# A minibinder interface on a bacterial Mut7-C RNAse domain-containing protein

An aspartate in a loop, just ahead of a helix, was the landmark of this site on a bacterial Mut7-C RNAse domain-containing protein. A phenylalanine lay on the strand before it, the helix after it presented a largely nonpolar face of alanines, isoleucines and a leucine, and arginines from later in the chain bordered that face. A 93-residue minibinder met this surface with the strands of a sheet and their neighbouring loops.

Target sequence: MRLISNLKFIVDNNVGKLAKWLRIMGYDTLFFNGSDDSGMIAIALAEDRVILTRDTQIIKRRVVTRGQLKAILIQSDEPERQMRQVIDSLNLDWQFKSFTICLECNQPLVERSKQQVKDLVPPYVFKTQSQYMECPACHRIYWRGTHWQAMTKKLGKFTKS

Starting binder sequence: MDVLELLKEAINKEEVKEIVRNPEASKRFVKKLQERFGEEGYEVRRIRNEKVPFGARVYRKSDGSKALQLVIHPSRKVFVFLSNGDLYELSLN

This is the structural model for those sequences.
């Protein structure tokens, strides 16, 4: 099985929950919040992104049917099934680059030392965690606590079940 | 006049650079397009999206049909979507 790395995605409103899940896995995923399909296609072409959509009209565009742009028609409205389809279709590694992308801003995270976050996280977190990442844009701090572990465990179930 | 030839006449590399660098430049650019295309029987409507510096659709005044759409990407690439479904990256010198 060949793993595909360095994939980038763009998702629309129909499949917006995919953006967070793909970012958890470490994939650069742009959320396109608009009705303009041509704008989304232009971004996907210019940035080399795979389109994830439930809109059949996008799949029928000549740029897609002629192979200039990859687009996947998402079959289900359930996020679990959507993620399973994407992971299986592209042979994604759900653990490969986790903990590297801001879930809200899609920016690469920057490692922060324990001292740098001393007054920025709850005392319990500071006491129990040793690895911290920060978004340089929104300054949200991430750590691999119980919430993160629950999300990654759920991702594992998408690939196994 | 052919709508694609009008577009090639109306847009140049320096305007694209300025629109990408300074979003306020798009106001002057859209007015220029509306005036020039209006002379030839077309209506230009700005399409706004946070992800692209500029977008517009061109309609035929005669029947309201879409003649083309253009999108300027932050990389300065210009994409033109024709009504027949063809997509071009416009070559600017």
């Amino acid at each position: 099985m060949r793993l595909i790395s360095n994939l980038k995605f763009i998702v629309d409103n129909n499949v917006g929950k995919l953006a967070k899940w793909l970012r958890i896995m470490g994939y650069d995923t742009l959320f396109f919040n608009g009705s303009d399909d041509s704008g989304m296609i232009a971004i996907a072409l210019a940035e080399d992104r795979v389109i994830l959509t439930r809109d059949t009209q996008i799949i029928k565009r000549r740029v897609v049917t002629r192979g200039q742009l990859k687009a996947i028609l998402i079959q289900s409205d359930e996020p679990e099934r959507q993620m399973r389809q994407v992971i299986d279709s592209l042979n994604l590694d759900w653990q490969f680059k986790s903990f590297t992308i801001c879930l809200e801003c899609n920016q690469p995270l920057v490692e922060r030392s324990k001292q740098q976050v001393k007054d920025l996280v709850p005392p319990y977190v500071f006491k129990t965690q040793s690895q911290y990442m920060e978004c340089p844009a929104c300054h949200r701090i991430y750590w691999r606590g119980t919430h993160w572990q629950a999300m990654t465990k759920k991702l594992g179930k998408f690939t196994k079940s | 006049m052919d709508v694609l030839e009008l577009l090639k006449e109306a847009i140049n590399k320096e305007e694209v650079k300025e629109i990408v660098r300074n979003p306020e430049a798009s106001k002057r650019f859209v007015k220029k397009l509306q005036e020039r295309f209006g002379e030839e029987g077309y209506e230009v409507r700005r399409i706004r999206n946070e992800k692209v510096p500029f977008g517009a659709r061109v309609y035929r005044k005669s029947d309201g049909s879409k003649a083309l759409q253009l999108v300027i990407h932050p990389s300065r690439k210009v994409f033109v979507f024709l009504s027949n479904g063809d997509l071009y990256e416009l070559s600017l010198n």

All structures and binding outcomes described here were computed rather than measured. Each variant was made from the baseline, meaning the best design up to that point, and was compared with it.

## The binder's second helix and its sheet

With R21K in place, binding to the target was expected to stay level with the baseline. Binder Arg21 sat in the second helix and made no lasting contact with the target, and neither did the lysine. Exchanging one long, positively charged side chain for another away from the interface presumably gave the target little to respond to. The starting design remained the baseline.

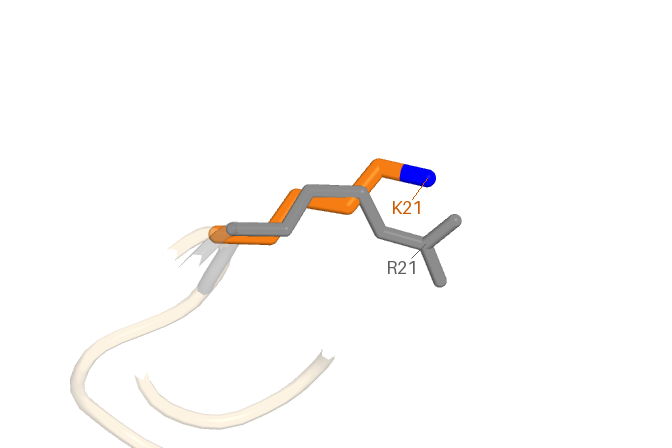
Close-up of R21K, with the old side chain in gray and the new one in orange; target residues, blue in these close-ups, were too distant to be drawn here. Throughout, dashed lines are the polar contacts of just the one model drawn; some don't hold up in repeat predictions, and the text doesn't count them.

The F79H replacement was predicted to make a far inferior binder. Phe79, on the binder's fourth strand, had rested against Ala42, Leu45 and Ala46 of the target helix. The histidine variant could not be placed reliably on the target, so its contacts were unknown. Alanines leave a shallow, nonpolar surface that a phenyl ring can cover, and the smaller, more polar imidazole probably suited that surface poorly. Phe79 was kept.

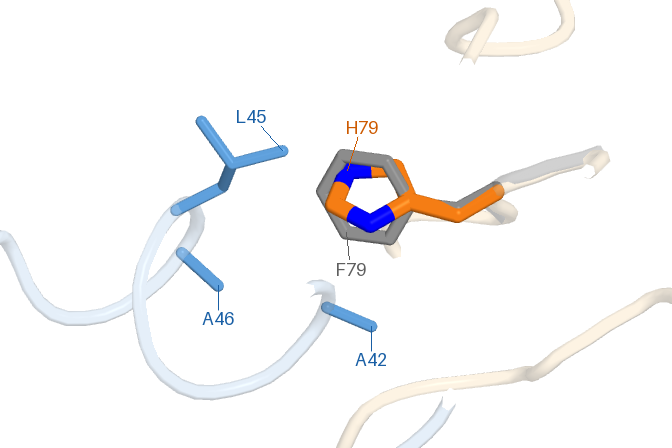
F79H laid onto the earlier design's pose, beside target Ala42, Leu45 and Ala46.

For the binder carrying Q69R, the modelled association was strongly disfavored relative to the baseline. Gln69, on the binder's third strand, had formed a hydrogen bond with target Asp36, the loop aspartate. With arginine there, no dependable arrangement of the complex emerged. A positive charge beside an aspartate can look attractive, but binder Arg57 already formed a salt bridge with Asp36. Another long, cationic side chain may have crowded the site and repelled the first. The replacement was dropped.

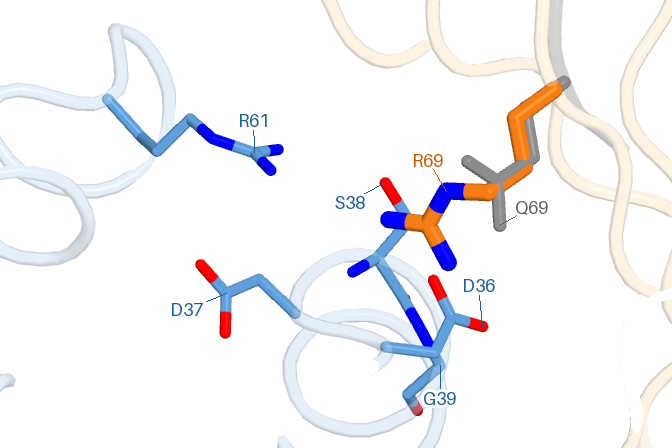
Q69R superimposed on the earlier design's pose, with target Asp36, Asp37, Ser38, Gly39 and Arg61.

Once R57Y was introduced, binding was expected to decrease relative to the baseline. Arg57 had reached from the binder's second strand to pair with the carboxylate of target Asp36, whereas the tyrosine only grazed that residue. A neutral, rigid phenol offers neither the charge nor the flexibility of arginine, so the missing salt bridge was the likely cause. Arg57 stayed.

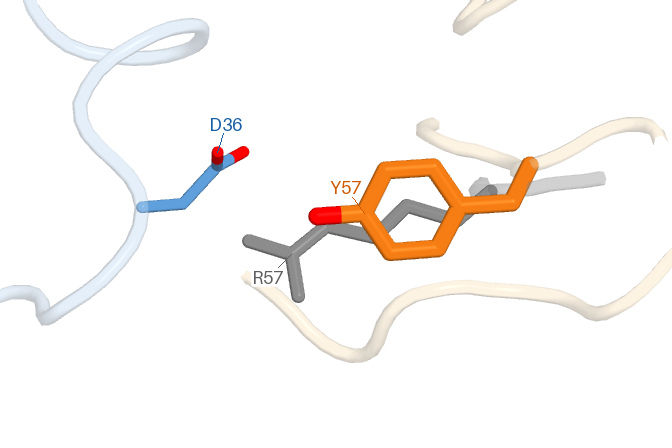
R57Y shown next to target Asp36.

## The binder's loop, second helix and third strand

With K51L installed, the design was predicted to be a superior binder. Lys51, in a binder loop, had lain against target Phe32 and Ile43, and the leucine touched the same residues. Nearby, binder Asn49 gained a hydrogen bond to target Asp36. Lysine can offer its methylene groups to a nonpolar patch, but it brings along a charge that prefers water. Leucine probably covered the patch without that cost, and the added hydrogen bond may also have helped. The K51L variant became the baseline.

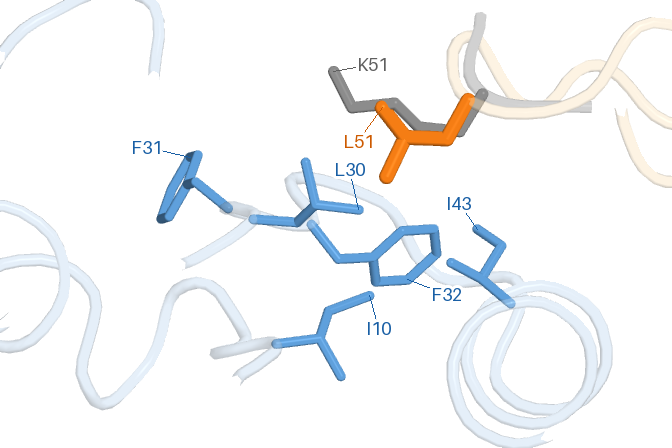
K51L among target Ile10, Leu30, Phe31, Phe32 and Ile43.

When R21K was made again, now alongside Leu51, the computed association was on par with the baseline. As before, neither arginine nor lysine at this position in the binder's helix held any steady contact with the target. The replacement was not carried forward.

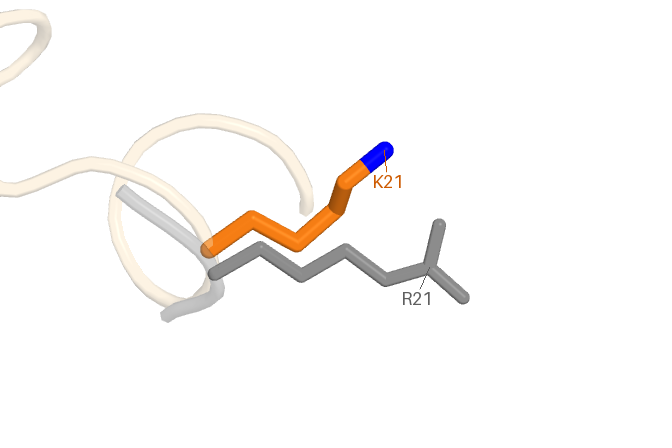
R21K in close-up, with no target residue near enough to be drawn.

With H73N, binding was expected to fall far below that of the baseline. His73, on the binder's third strand, had nestled against target Ile43, Ala46 and Glu47 while hydrogen bonding to Glu47. The asparagine variant yielded no trustworthy model of the complex. Asparagine can mimic some of the hydrogen bonding of histidine, but it is shorter and has no ring, so it may have been unable to reach the glutamate and cover the helix at once. His73 was retained.

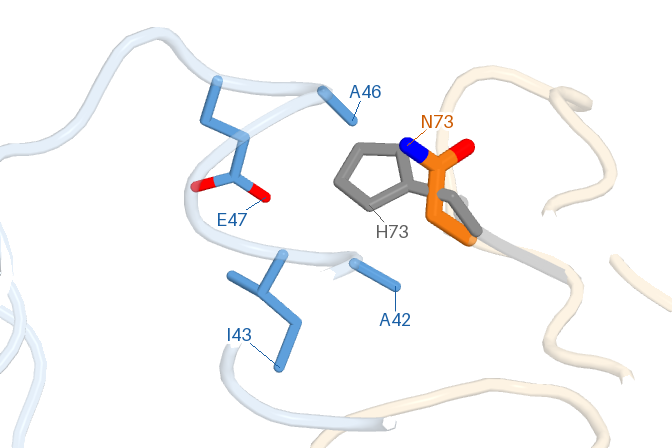
H73N laid onto the earlier design's pose, with target Ala42, Ile43, Ala46 and Glu47.

The Q69D replacement was predicted to give a far superior binder. Binder Gln69 had hydrogen bonded to target Asp36, while the shorter aspartate instead settled against target Ser38 and formed a hydrogen bond with it. Binder Val71 also came into contact with Ser38, and the hydrogen bond from binder Asn49 to Asp36 disappeared.

The new carboxylate lay close to that of target Asp36, which would ordinarily count against it. One reading was that a short hydrogen bond acceptor fitted Ser38 well enough to outweigh the repulsion, perhaps with binder Arg57 tempering the negative charge. That reading also agreed with the poor prediction for a long, positive arginine at this position. Asp69 joined Leu51 in the baseline.

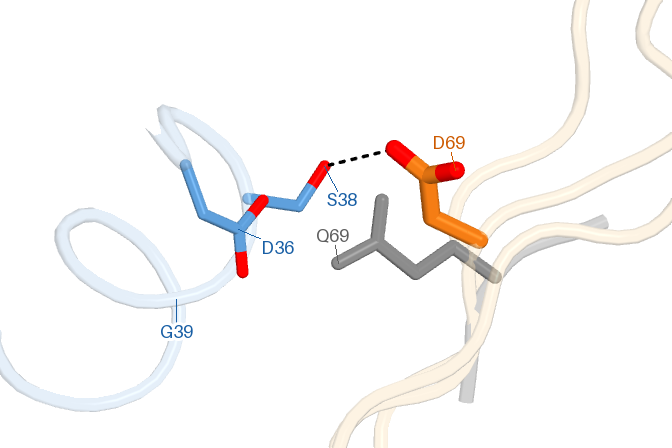
Q69D beside target Asp36, Ser38 and Gly39.

## The target surface from Leu30 to Ile43

For the binder carrying L51F, the predicted association was about as favorable as for the baseline. The phenylalanine preserved the leucine's contacts with target Phe32 and Ile43 and extended along the target strand to Leu30 and Phe31. The wider footprint brought no evident benefit. Taken with K51L, this suggested that nonpolar character mattered more than size at this position in the binder loop. Leu51 stayed in place.

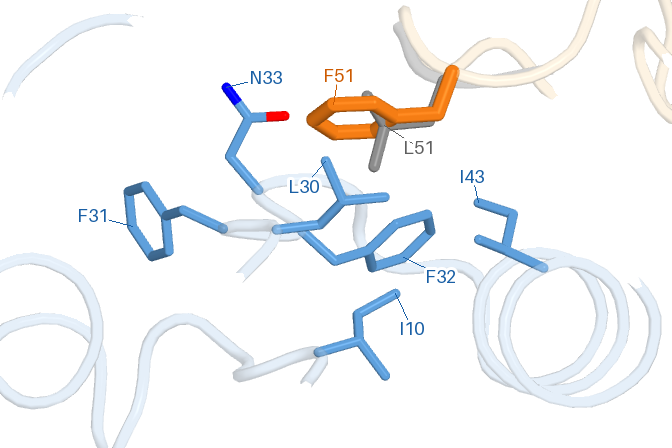
L51F surrounded by target Ile10, Leu30, Phe31, Phe32, Asn33 and Ile43.

Once V71H was made, binding was expected to decrease sharply. Val71, on the binder's third strand, had fitted against target Ser38, Gly39 and Ala42. The histidine still touched Ser38 and Gly39, and it formed hydrogen bonds to Asp36, Ser38 and the backbone of Gly39. Binder Asn49 also regained its hydrogen bond to Asp36. However, the contact with Ala42 was gone, and binder His73 no longer touched target Ile43.

Small target residues allow a close approach, and the larger ring may have disturbed how the sheet sat on the helix. New hydrogen bonds at an interface also largely replace bonds to water, so they need not repay lost nonpolar contact. Val71 was kept.

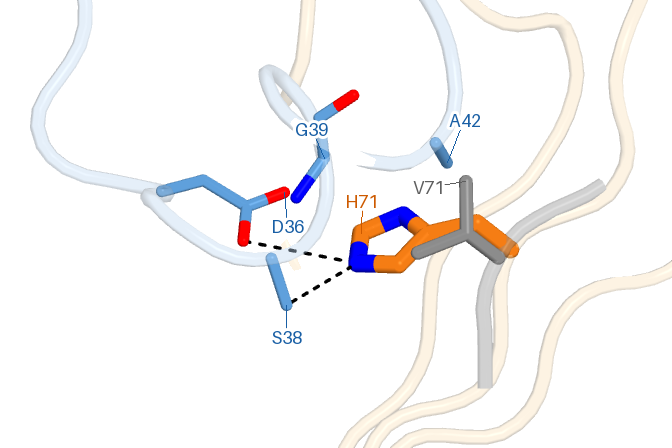
V71H facing target Asp36, Ser38, Gly39 and Ala42.

With V52Y installed, the design was computed to be a better binder than the baseline. Val52, next to Leu51 in the binder loop, had touched target Ile43. The tyrosine instead lay against target Phe32 and Gly39 and hydrogen bonded to Asp36, while binder Asn49 picked up a hydrogen bond to the backbone of target Asn33. Tyrosine seemed well matched to this mixed surface, with a ring for the nonpolar part and a hydroxyl for the aspartate. The baseline now carried K51L, V52Y and Q69D.

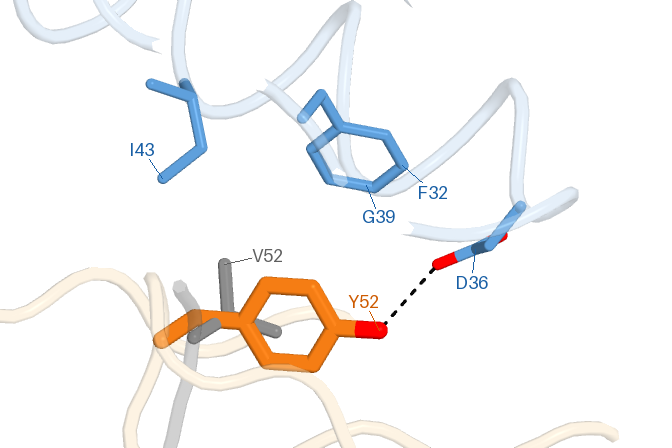
V52Y with target Phe32, Asp36, Gly39 and Ile43.

## The target helix and its charged flanks

For the F79K variant, association with the target was predicted to be heavily disfavored. Binder Phe79 had covered target Ala42, Leu45 and Ala46, and with lysine in its place the binder's position on the target was uncertain. A flexible chain ending in a charge would find no partner among those nonpolar residues. Together with F79H, the result pointed to a need for a substantial hydrophobic side chain here, and the baseline was unchanged.

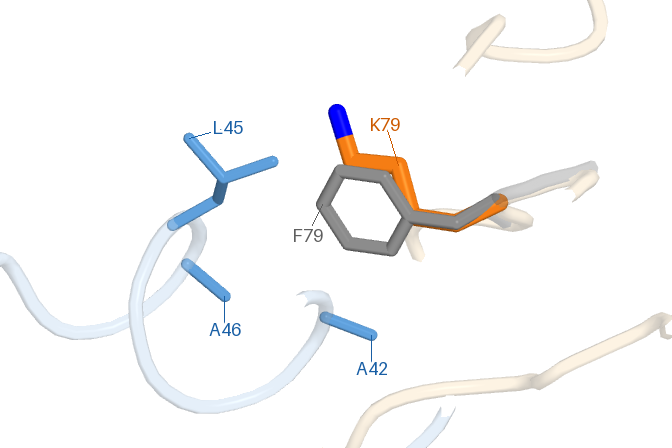
F79K superimposed on the earlier design's pose, opposite target Ala42, Leu45 and Ala46.

With H73Y in place, binding was expected to drop steeply relative to the baseline. The tyrosine reproduced the histidine's contacts with target Ile43, Ala46 and Glu47, including the hydrogen bond to Glu47, so the local contacts did not explain the result. The losses appeared elsewhere: binder Tyr52 parted from target Phe32, and binder Val71 from target Ser38 and Gly39. Accommodating the longer side chain may have shifted the binder enough to loosen those other parts of the interface. His73 remained.

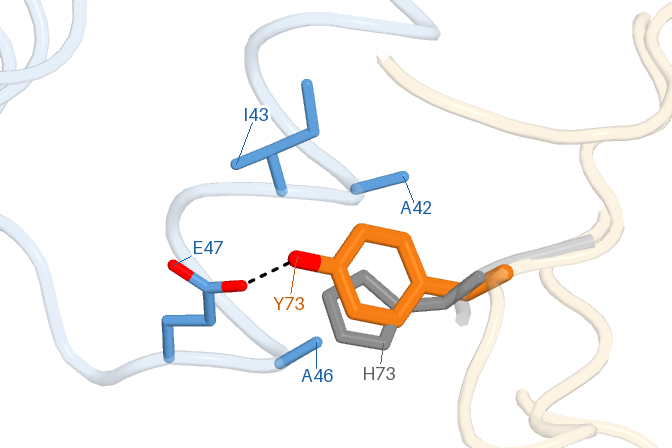
H73Y against target Ala42, Ile43, Ala46 and Glu47.

The F81E replacement was predicted to yield a roughly equivalent binder. Phe81, on the binder's fourth strand, had leaned on target Ser38, Ile41 and Ala42. The glutamate kept only the Ser38 contact among these but added a salt bridge to target Arg61. Binder Leu87 gained contacts with Ser38 and Ile41, while binder Tyr52 lost touch with Gly39 and Val71 with both Ser38 and Gly39. The charge pair and the wider role of Leu87 plausibly balanced the losses. With no net gain, Phe81 was retained.

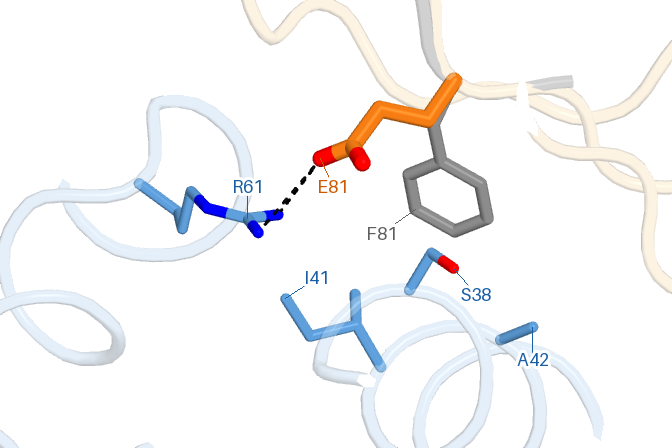
F81E near target Ser38, Ile41, Ala42 and Arg61.

For the binder carrying R57K, the modelled association was on par with the baseline. Lysine maintained the salt bridge that binder Arg57 had made with target Asp36. Since the neutral tyrosine had fared worse in the starting design, the position appeared to call for a positive charge on a flexible chain, with no special need for the guanidinium group. The baseline kept Arg57.

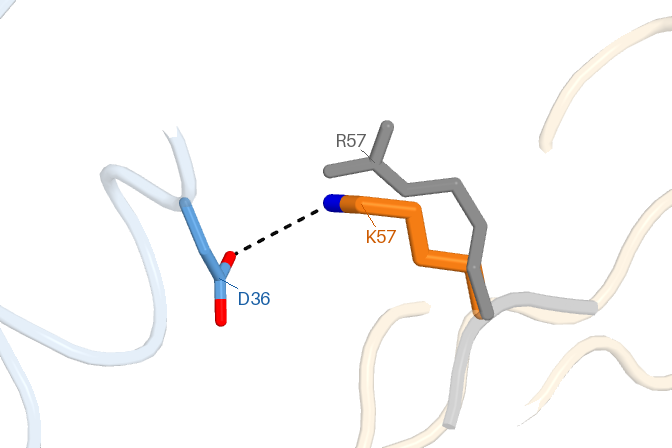
R57K shown with target Asp36.

Once H73F was introduced, binding was expected to be much weaker than for the baseline. Binder His73 had combined contact with target Ile43 and Ala46 with a hydrogen bond to Glu47, whereas the phenylalanine variant could not be positioned with any assurance. A phenyl ring cannot form that hydrogen bond, though tyrosine had formed it and still done badly. With asparagine also disfavored, the likeliest explanation was that the site needed both the compact ring and the polarity of histidine. The replacement was set aside.

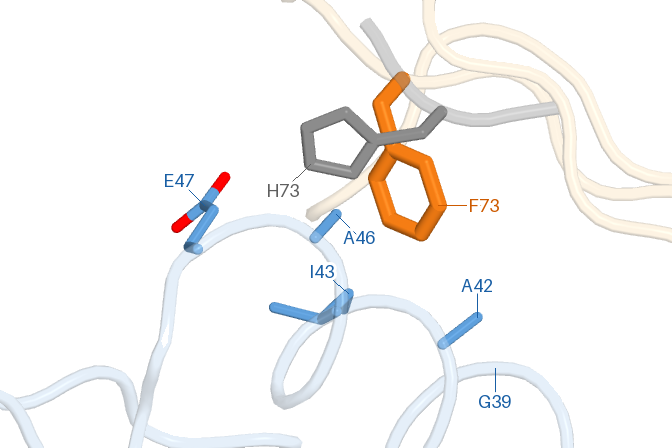
H73F laid onto the earlier design's pose, with target Gly39, Ala42, Ile43, Ala46 and Glu47.

With D86S installed, the design was predicted to bind about as well as the baseline. Asp86, on the binder's fifth strand, had formed a salt bridge with target Arg62, which the serine merely brushed. The backbone hydrogen bond between binder Asn84 and Arg62 was also lost, as was the contact of binder Val71 with target Gly39. The contacts alone would have suggested a decline. Polar interactions open to water often contribute little, which may have been the case here. Asp86 was left in the design.

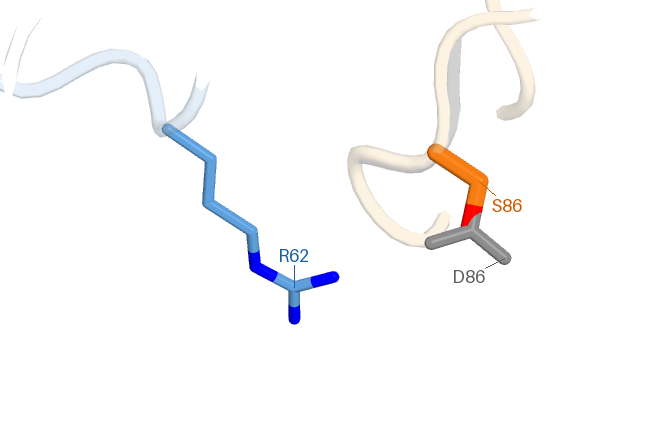
D86S beside target Arg62.

## The whole interface

The best design overall carried K51L, V52Y and Q69D. It was predicted to bind far better than the starting design, and its interface was modelled with confidence.

Final binder sequence: MDVLELLKEAINKEEVKEIVRNPEASKRFVKKLQERFGEEGYEVRRIRNELYPFGARVYRKSDGSKALDLVIHPSRKVFVFLSNGDLYELSLN

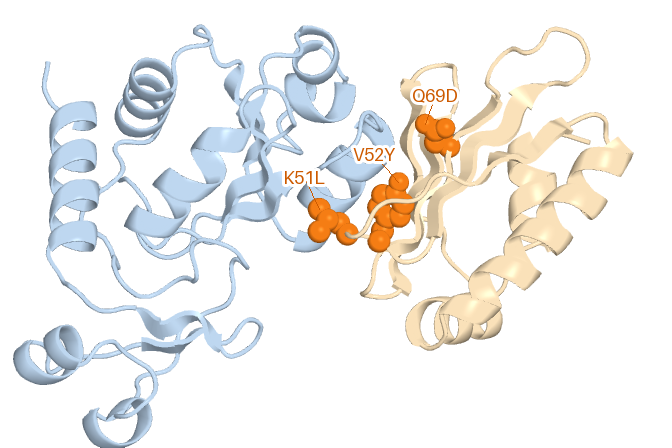
The whole final complex, with the target in pale blue, the binder in pale orange and the side chains changed by K51L, V52Y and Q69D as orange spheres.

Along the target helix, the predictions favored a closely fitted binder sheet. That meant a small nonpolar Val71 over target Ser38, Gly39 and Ala42, a hydrophobic Phe79 over Ala42, Leu45 and Ala46, and His73 spanning Ile43, Ala46 and Glu47. Histidine at binder position 71, histidine or lysine at 79, and asparagine, tyrosine or phenylalanine at 73 all carried large predicted penalties. Binder positions 81 and 86, near target Arg61 and Arg62, were more forgiving and accepted glutamate and serine respectively.

Around target Phe32 and Asp36, the predictions favored a nonpolar side chain at binder position 51, where leucine sufficed, and a tyrosine at 52 that reached both target residues. They also favored arginine or lysine at 57 to pair with Asp36, and a short aspartate at 69 to hydrogen bond with Ser38. The changes to avoid in this region were giving up the positive charge at position 57 and adding a further arginine at position 69.